The surface covered by the binder was a patch of strands and adjoining loops on human ubiquitin carboxyl-terminal hydrolase 19 (USP19), where charged side chains lay beside hydrophobic ones. The binder was an antibody Fv, and residues were numbered sequentially along each chain shown.

Target sequence: LAFVKNDSYEKGPDSVVVHVYVKEICRDTSRVLFREQDFTLIFQTRDGNFLRLHPGCGPHTTFRWQVKLRNLIEPEQCTFCFTASRIDICLRKRQSQRWGGLE

Starting heavy and light chains: VH: QVQLVQSGAEVKKPGASVKVSCKASGYTFTDYYIHWVRQAPGQGLEWMGRINPSGGSTKYAPRLQDRVTMTRDTSTSTVYMELSSLRSEDTAVYYCARDEIVGATEVYYFDYWGQGTTVTVSS VL: DVVMTQSPLSLPVTLGQPASISCKSSQSLVYSEGNTYLNWFQQRPGQSPRRLIYKVSNRDSGVPDRFSGSGSGTDFTLKISRVEAEDVGVYYCMQGTHWPYTFGQGTRLEIK

A model of the two together, with the target as the first chain:
Amino acid sequence: LAFVKNDSYEKGPDSVVVHVYVKEICRDTSRVLFREQDFTLIFQTRDGNFLRLHPGCGPHTTFRWQVKLRNLIEPEQCTFCFTASRIDICLRKRQSQRWGGLE
Amino acid sequence: QVQLVQSGAEVKKPGASVKVSCKASGYTFTDYYIHWVRQAPGQGLEWMGRINPSGGSTKYAPRLQDRVTMTRDTSTSTVYMELSSLRSEDTAVYYCARDEIVGATEVYYFDYWGQGTTVTVSS
Amino acid sequence: DVVMTQSPLSLPVTLGQPASISCKSSQSLVYSEGNTYLNWFQQRPGQSPRRLIYKVSNRDSGVPDRFSGSGSGTDFTLKISRVEAEDVGVYYCMQGTHWPYTFGQGTRLEIK
Repeated sequence: LAFVKNDSYEKGPDSVVVHVYVKEICRDTSRVLFREQDFTLIFQTRDGNFLRLHPGCGPHTTFRWQVKLRNLIEPEQCTFCFTASRIDICLRKRQSQRWGGLE
Repeated sequence: QVQLVQSGAEVKKPGASVKVSCKASGYTFTDYYIHWVRQAPGQGLEWMGRINPSGGSTKYAPRLQDRVTMTRDTSTSTVYMELSSLRSEDTAVYYCARDEIVGATEVYYFDYWGQGTTVTVSS
Repeated sequence: DVVMTQSPLSLPVTLGQPASISCKSSQSLVYSEGNTYLNWFQQRPGQSPRRLIYKVSNRDSGVPDRFSGSGSGTDFTLKISRVEAEDVGVYYCMQGTHWPYTFGQGTRLEIK
């Protein structure tokens, strides 16, 4: 279970945005898997600051971060993107309601 | 080892239906889309549609959407493609292929293909 | 649908010589932040298609370095620096930027 610096916010009535602050993601081996009420971020990274927080790990280590969500999402409408500075995850809510928190 | 193993060859008459299966192994079945692509004799590749194995939702090529149905059985890690009202021009090799991880905005392309299923439609 | 046009459709090549295949799309294949989902597949006689190149220029695992891809926007090229007997087959470009996915009509590579 990886420790990742993250934040999230609700974007309108239908979406939650999650930012995960890990740099230098290996795009070919990294992905986000969405389910009805959770997501799992699976990644490899060369981010030296991140790797120093995980003794015994390196660029070939596969990290996993699973989040159990407060409410249901529509997995087929959720997206993710790896940017230079972070990972962006957009969750599409199943019901247009305020969550008041990610988990 | 990722594998996609398809059902065997079929010979059909015009107007019939065919159902081709594709059994996945070596990975988590519900994490990846499965697409169907066909290739008529001497012709190129035509994308037919895709299924999300997790919820079973589908998208179909507009030319085929009124005749194609894709389903899956998560207990056997198998997807099915059924094509109805067969015509002679439906004679082709039908491939299943694994594509992008569900949810990716970066499309990563058909990385593993089934061996193909020959369907012959003749009167 | 995005039309993918390959040229030549038939490409006889002498062993050891270079080969070049062009692929042009009817719309830009740039998706977001510069990503371009143009792929190349090889289909050897009697086999399923095999992925060669993804995102214009990235070779898939196990693909020899004599294969290279290049291009941008709407114009793309697959090159084989020195053709070997095992390279015989049909080569397809494919775009994954626009729904639905579409393929070029294929280029048949043969040894003279």

On the target, R31 to R35, T79 and F80 lay in strands, while R27 to T29, E36 and P75 to C78 lay in loops. All structures and all shifts in binding came from computation, and none was measured.

## Candidate 1

Heavy K59Y in CDR-H2 and light E33D in CDR-L1 were introduced into the starting design, which had no reliable placement on the target and hence no assignable contacts. Predicted binding was unchanged and poor. Trading a positive charge for a ring and shortening an acid left the placement unresolved, and the start remained the working design.

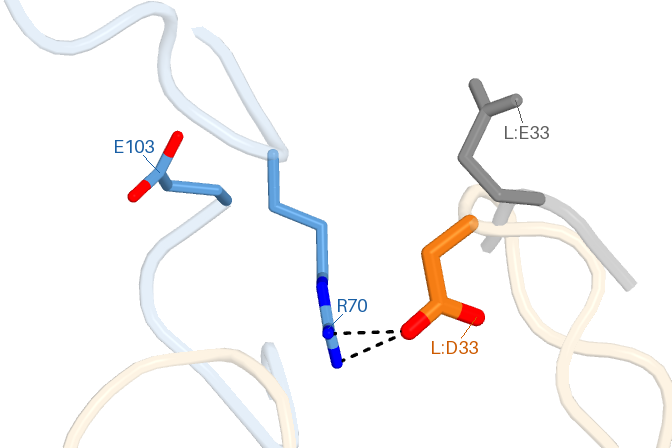
Light E33D near target R70 and E103, with the old binder overlaid on the new pose, the old side chain gray, the new one orange and target residues blue. Only one of the repeated predictions is pictured each time, with dashes for its possible hydrogen bonds; the text goes by what most predictions agree on, which may be fewer bonds.

## Candidate 2

Light Y31H, S32Y and E33D altered consecutive CDR-L1 residues with no established partners. By the model, this candidate was no more likely to bind than the start. Moving the tyrosine along the loop produced no dependable interface, and the mutations were dropped.

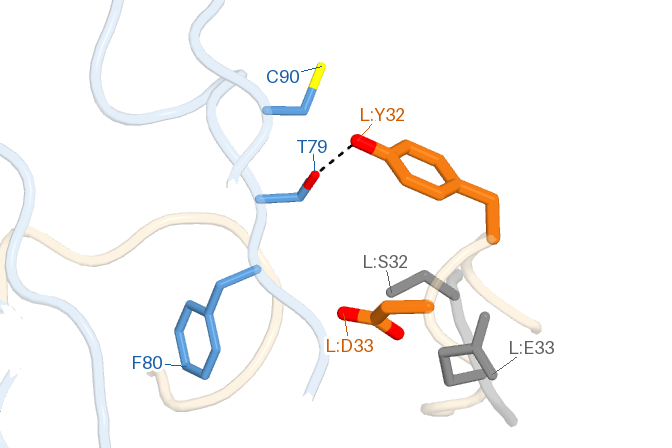
Light E33D and S32Y near target T79, F80 and C90, with the old binder overlaid on the new pose.

## Candidate 3

Heavy Y33R replaced a CDR-H1 ring with a positive side chain, alongside light E33D; neither original residue had defined contacts. The pair performed as poorly in silico as the start, and its position on the target stayed uncertain. It nevertheless became the working design, carrying both mutations forward.

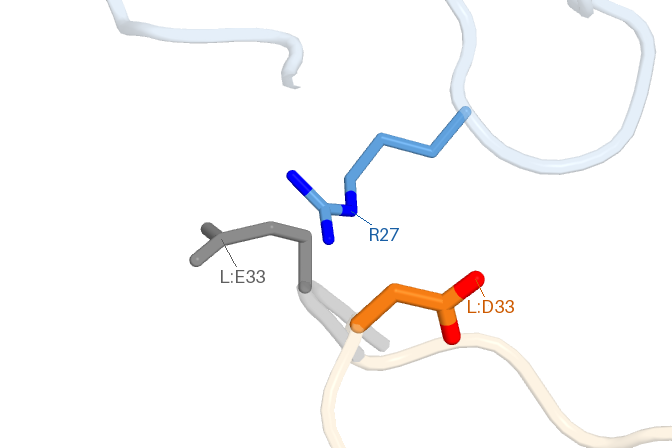
Light E33D near target R27, with the old binder overlaid on the new pose.

## Candidate 4

Heavy R33Y restored the tyrosine, light Y31F removed a hydroxyl and light S32T added a methyl group, all at positions without known partners. Predicted binding stayed equally poor. No trustworthy contacts emerged, and candidate 3 was retained.

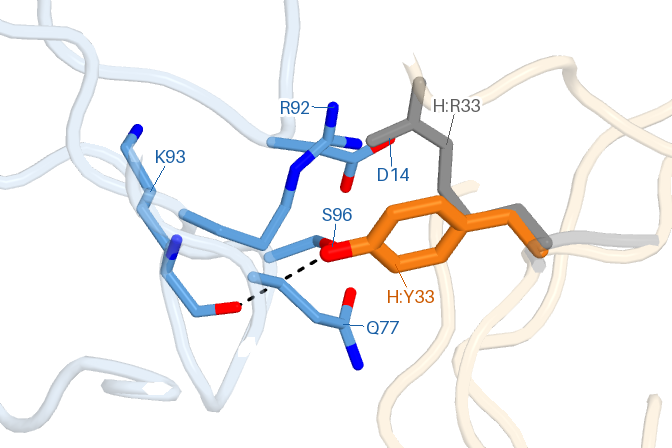
Heavy R33Y near target D14, Q77, R92, K93 and S96, with the old binder overlaid on the new pose.

## Candidate 5

Light Y54W in the framework and light K55Y in CDR-L2 changed neighbours whose contacts were likewise undefined. The result was neither superior nor inferior by the score. The added aromatic surface did not settle the antibody on a site, and neither mutation was kept.

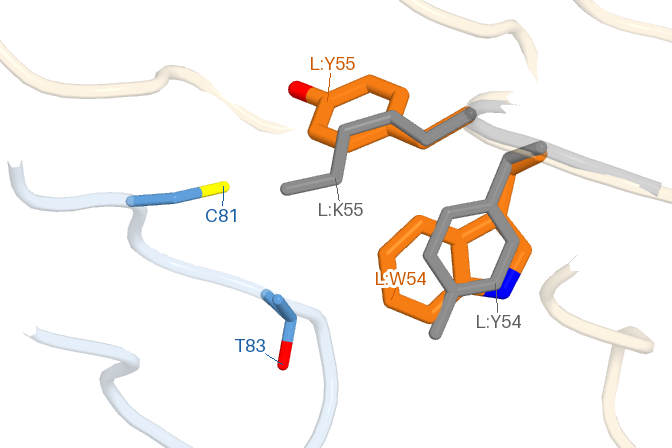
Light K55Y and Y54W near target C81 and T83, with the old binder overlaid on the new pose.

## Candidate 6

Heavy R33Y was paired with light N58Y in CDR-L2; neither outgoing residue had identifiable partners. The modelled interface improved, and this became the working design.

Heavy Y33 now rested against target E76, while light Y58 hydrogen-bonded to target D28 and lay against D28 and T29. Tyrosine offers both a flat ring and a hydrogen-bond donor, which may have suited these acidic loops, although neither mutation was tested alone.

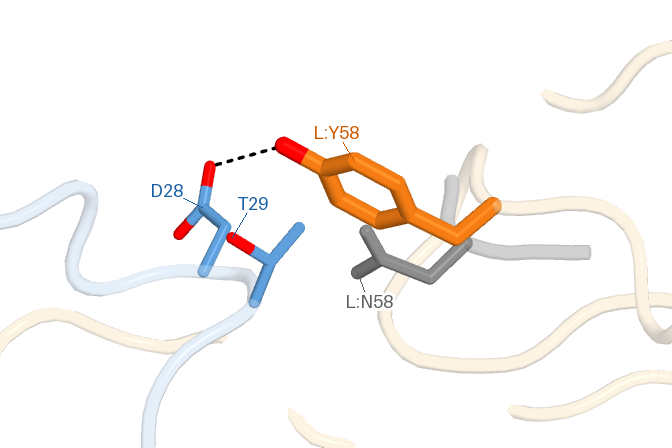
Light N58Y beside target D28 and T29.

## Candidate 7

Heavy I101L in CDR-H3 accompanied light Y58N. Heavy I101 had shared a backbone hydrogen bond with target F34 and leaned on P75, and light Y58 had engaged target D28 and T29. Predicted binding was greatly reduced, so candidate 6 stood.

The antibody could no longer be placed reliably. Leucine branches farther from the backbone than isoleucine and might have disturbed the pairing with F34, but losing the tyrosine was an equally plausible cause.

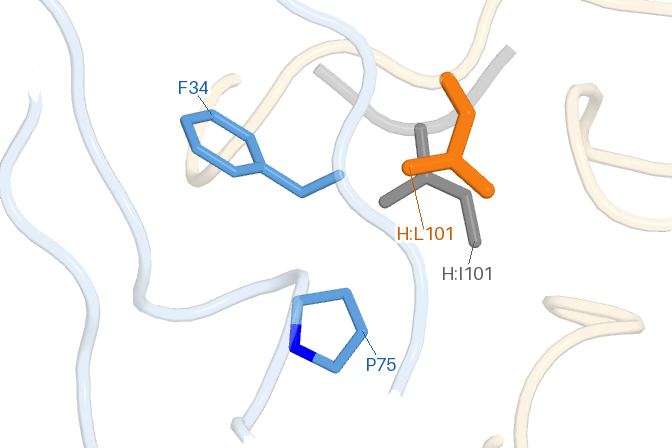
Heavy I101L beside target F34 and P75.

## Candidate 8

Heavy I101V shortened the residue contacting target F34 and P75, and heavy G103Y enlarged one that had grazed target F34, P75, E76 and C78. This candidate underperformed the working design by a wide margin in silico and was discarded.

No dependable pose remained. A ring may not have fitted where glycine approached the target, or valine may have supplied too little packing.

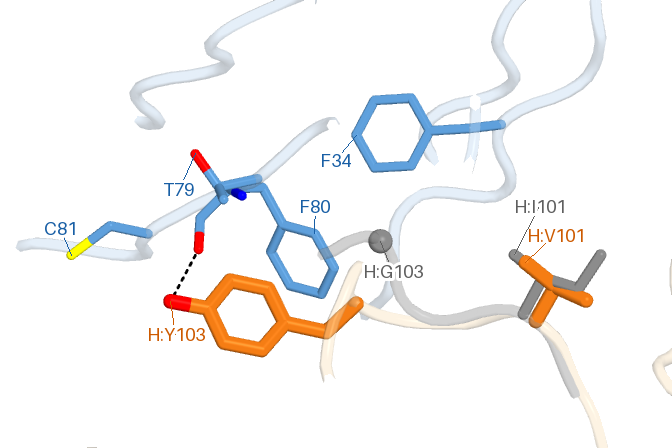
Heavy G103Y and I101V near target F34, T79, F80 and C81, with the old binder overlaid on the new pose.

## Candidate 9

Heavy V102Y was combined with light K55G. The valine had brushed target V32, L33, F34 and F80, and the lysine had hydrogen-bonded to the backbone of target D28. By the model, the candidate was far less likely to bind, leaving candidate 6 in place.

Its orientation became uncertain. Glycine could not replace the lysine's side-chain donor, and tyrosine may have crowded the strands; either could have accounted for the loss.

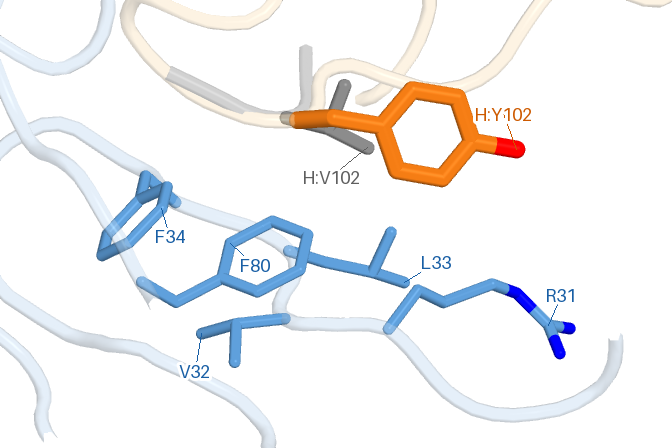
Heavy V102Y beside target R31, V32, L33, F34 and F80.

## Candidate 10

Heavy N52Y and S57R replaced CDR-H2 residues that had hydrogen-bonded to target E76, while light Y58N removed the ring against target D28 and T29. Predicted binding was essentially unchanged, and candidate 6 remained the working design.

Heavy Y52 hydrogen-bonded to target E36 and lay against P75 and E76, and heavy R57 formed salt bridges with target E74 and E76. Light K55 gained a hydrogen bond to the backbone of target R27. However, light N58 only skimmed its loop, and heavy S54 lost its packing against target E36. Better charge complementarity may have offset the lost packing.

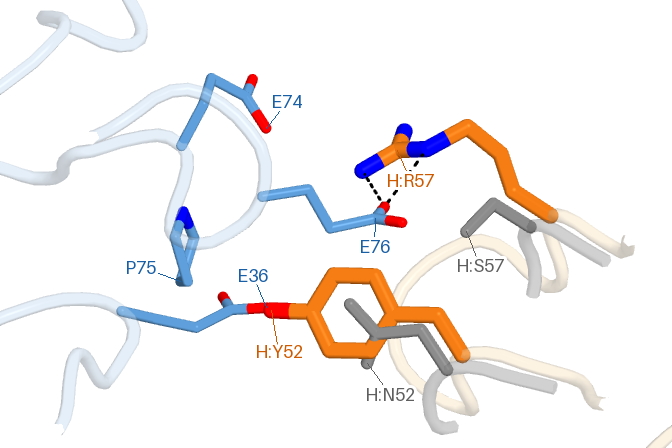
Heavy N52Y and S57R beside target E36, E74, P75 and E76.

## Candidate 11

Light N35F in CDR-L1 was made together with light Y58N. N35 had made only glancing contact with target R27 and D28, whereas Y58 had bonded to D28 and covered T29. The pair outperformed candidate 6 in silico and became the working design.

Light F35 packed against target R27 and D28, while light N58 retained marginal contact with D28 and T29. Aromatic contact with this loop had thus moved from CDR-L2 to CDR-L1. The ring perhaps benefited from arginine's long side chain as a packing surface, though its effect was not isolated.

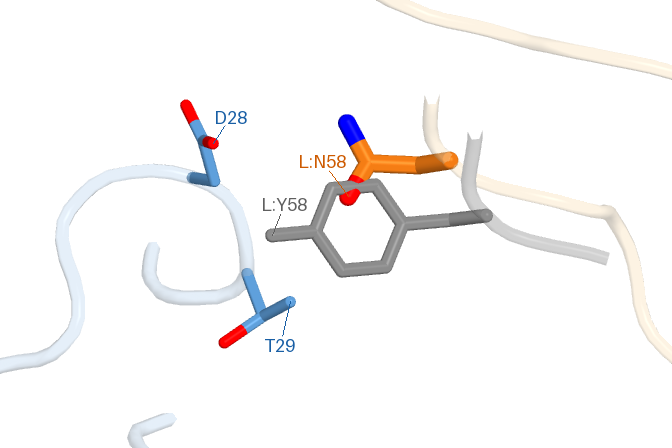
Light Y58N beside target D28 and T29.

## Candidate 12

Heavy I101F altered the residue whose backbone paired with target F34, and light F35N removed the ring against target R27 and D28. The modelled interface deteriorated sharply, and candidate 11 was kept.

New contacts could not be assigned. Extra bulk in CDR-H3, lost packing in CDR-L1, or both may have been responsible.

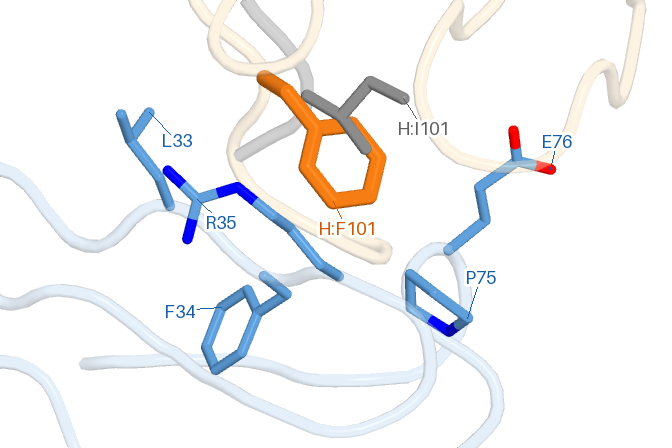
Heavy I101F beside target L33, F34, R35, P75 and E76.

## Candidate 13

Heavy S54R was joined to light F35N. The serine had hydrogen-bonded to and rested on target E36, and the phenylalanine had covered target R27 and D28. The candidate was far inferior by the score and was not adopted.

Although arginine might have complemented E36, no reliable pose survived. It may have been too long for the serine's place, but the F35N shared with candidate 12 also cast suspicion on the missing ring.

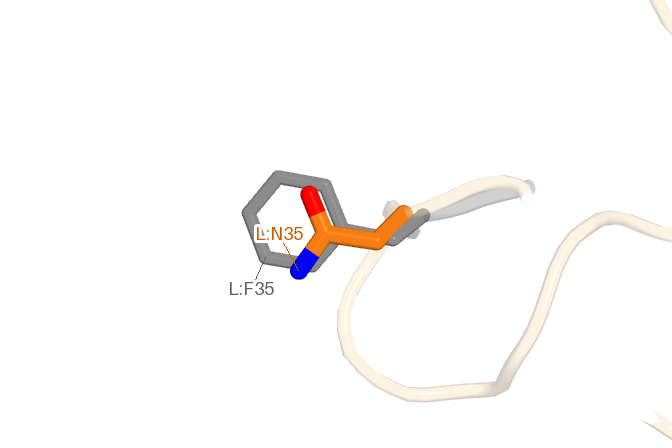
Light F35N, with the old binder overlaid on the new pose and no target residue near enough to draw.

## Candidate 14

Heavy T105F, light F35Y and light W99L were made together. Heavy T105 in CDR-H3 and light W99 in CDR-L3 had lacked persistent target contacts, while light F35 had lain against target R27 and D28. Predicted binding was slightly reduced, and the working design stood.

Heavy F105 reached target T79 and F80. Light Y35 packed against target R27 alone, with light N58 taking up D28. Heavy Y33 and S54 lost their packing against target E76 and E36, respectively, and heavy A104 lost its backbone hydrogen bond with E76. A small shift of the antibody may have cost more than the new packing returned.

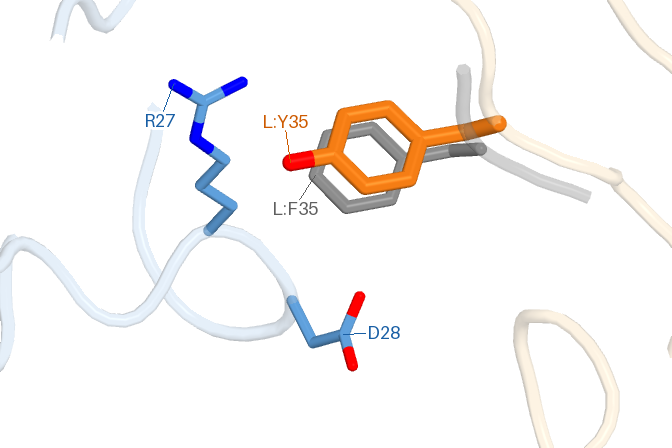
Light F35Y beside target R27 and D28.

## The resulting design

Candidate 11 was the best overall, differing from the start only by light E33D and N35F. It was far superior to the start by the score, although its predicted interface remained weak and no contact explained a role for light D33.

Final heavy and light chains: VH: QVQLVQSGAEVKKPGASVKVSCKASGYTFTDYYIHWVRQAPGQGLEWMGRINPSGGSTKYAPRLQDRVTMTRDTSTSTVYMELSSLRSEDTAVYYCARDEIVGATEVYYFDYWGQGTTVTVSS VL: DVVMTQSPLSLPVTLGQPASISCKSSQSLVYSDGFTYLNWFQQRPGQSPRRLIYKVSNRDSGVPDRFSGSGSGTDFTLKISRVEAEDVGVYYCMQGTHWPYTFGQGTRLEIK

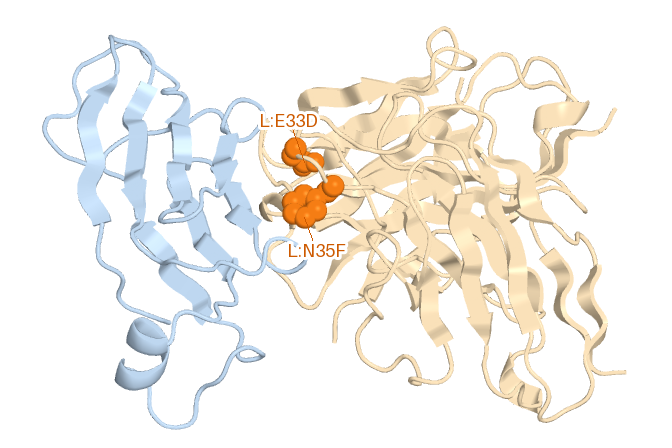
The whole final complex, with the target pale blue, the binder pale orange and the side chains changed by light E33D and N35F as orange spheres.

The predictions favored a light-chain aromatic residue against the target's R27 to T29 loop, best represented by light F35, with light K55 bonding to the D28 backbone. Around target E76 they favored donors and positive charge, supplied by heavy N52, S57 and R50, beside the ring of heavy Y33. The small, polar heavy S54 met target E36, and the acidic heavy D31 and E100 paired with target R35 and R31, respectively. Heavy V102 packed against target R31, while backbone hydrogen bonds joined heavy I101 to target F34 and heavy A104 to target E76 and C78.

The predictions disfavored combinations that replaced heavy I101, put bulky residues at heavy 54, 102 or 103, or removed light K55 or the ring at light 35, although none of these changes was examined alone. Heavy E106 remained near the like-charged target E76, an untested but plausible repulsion to avoid.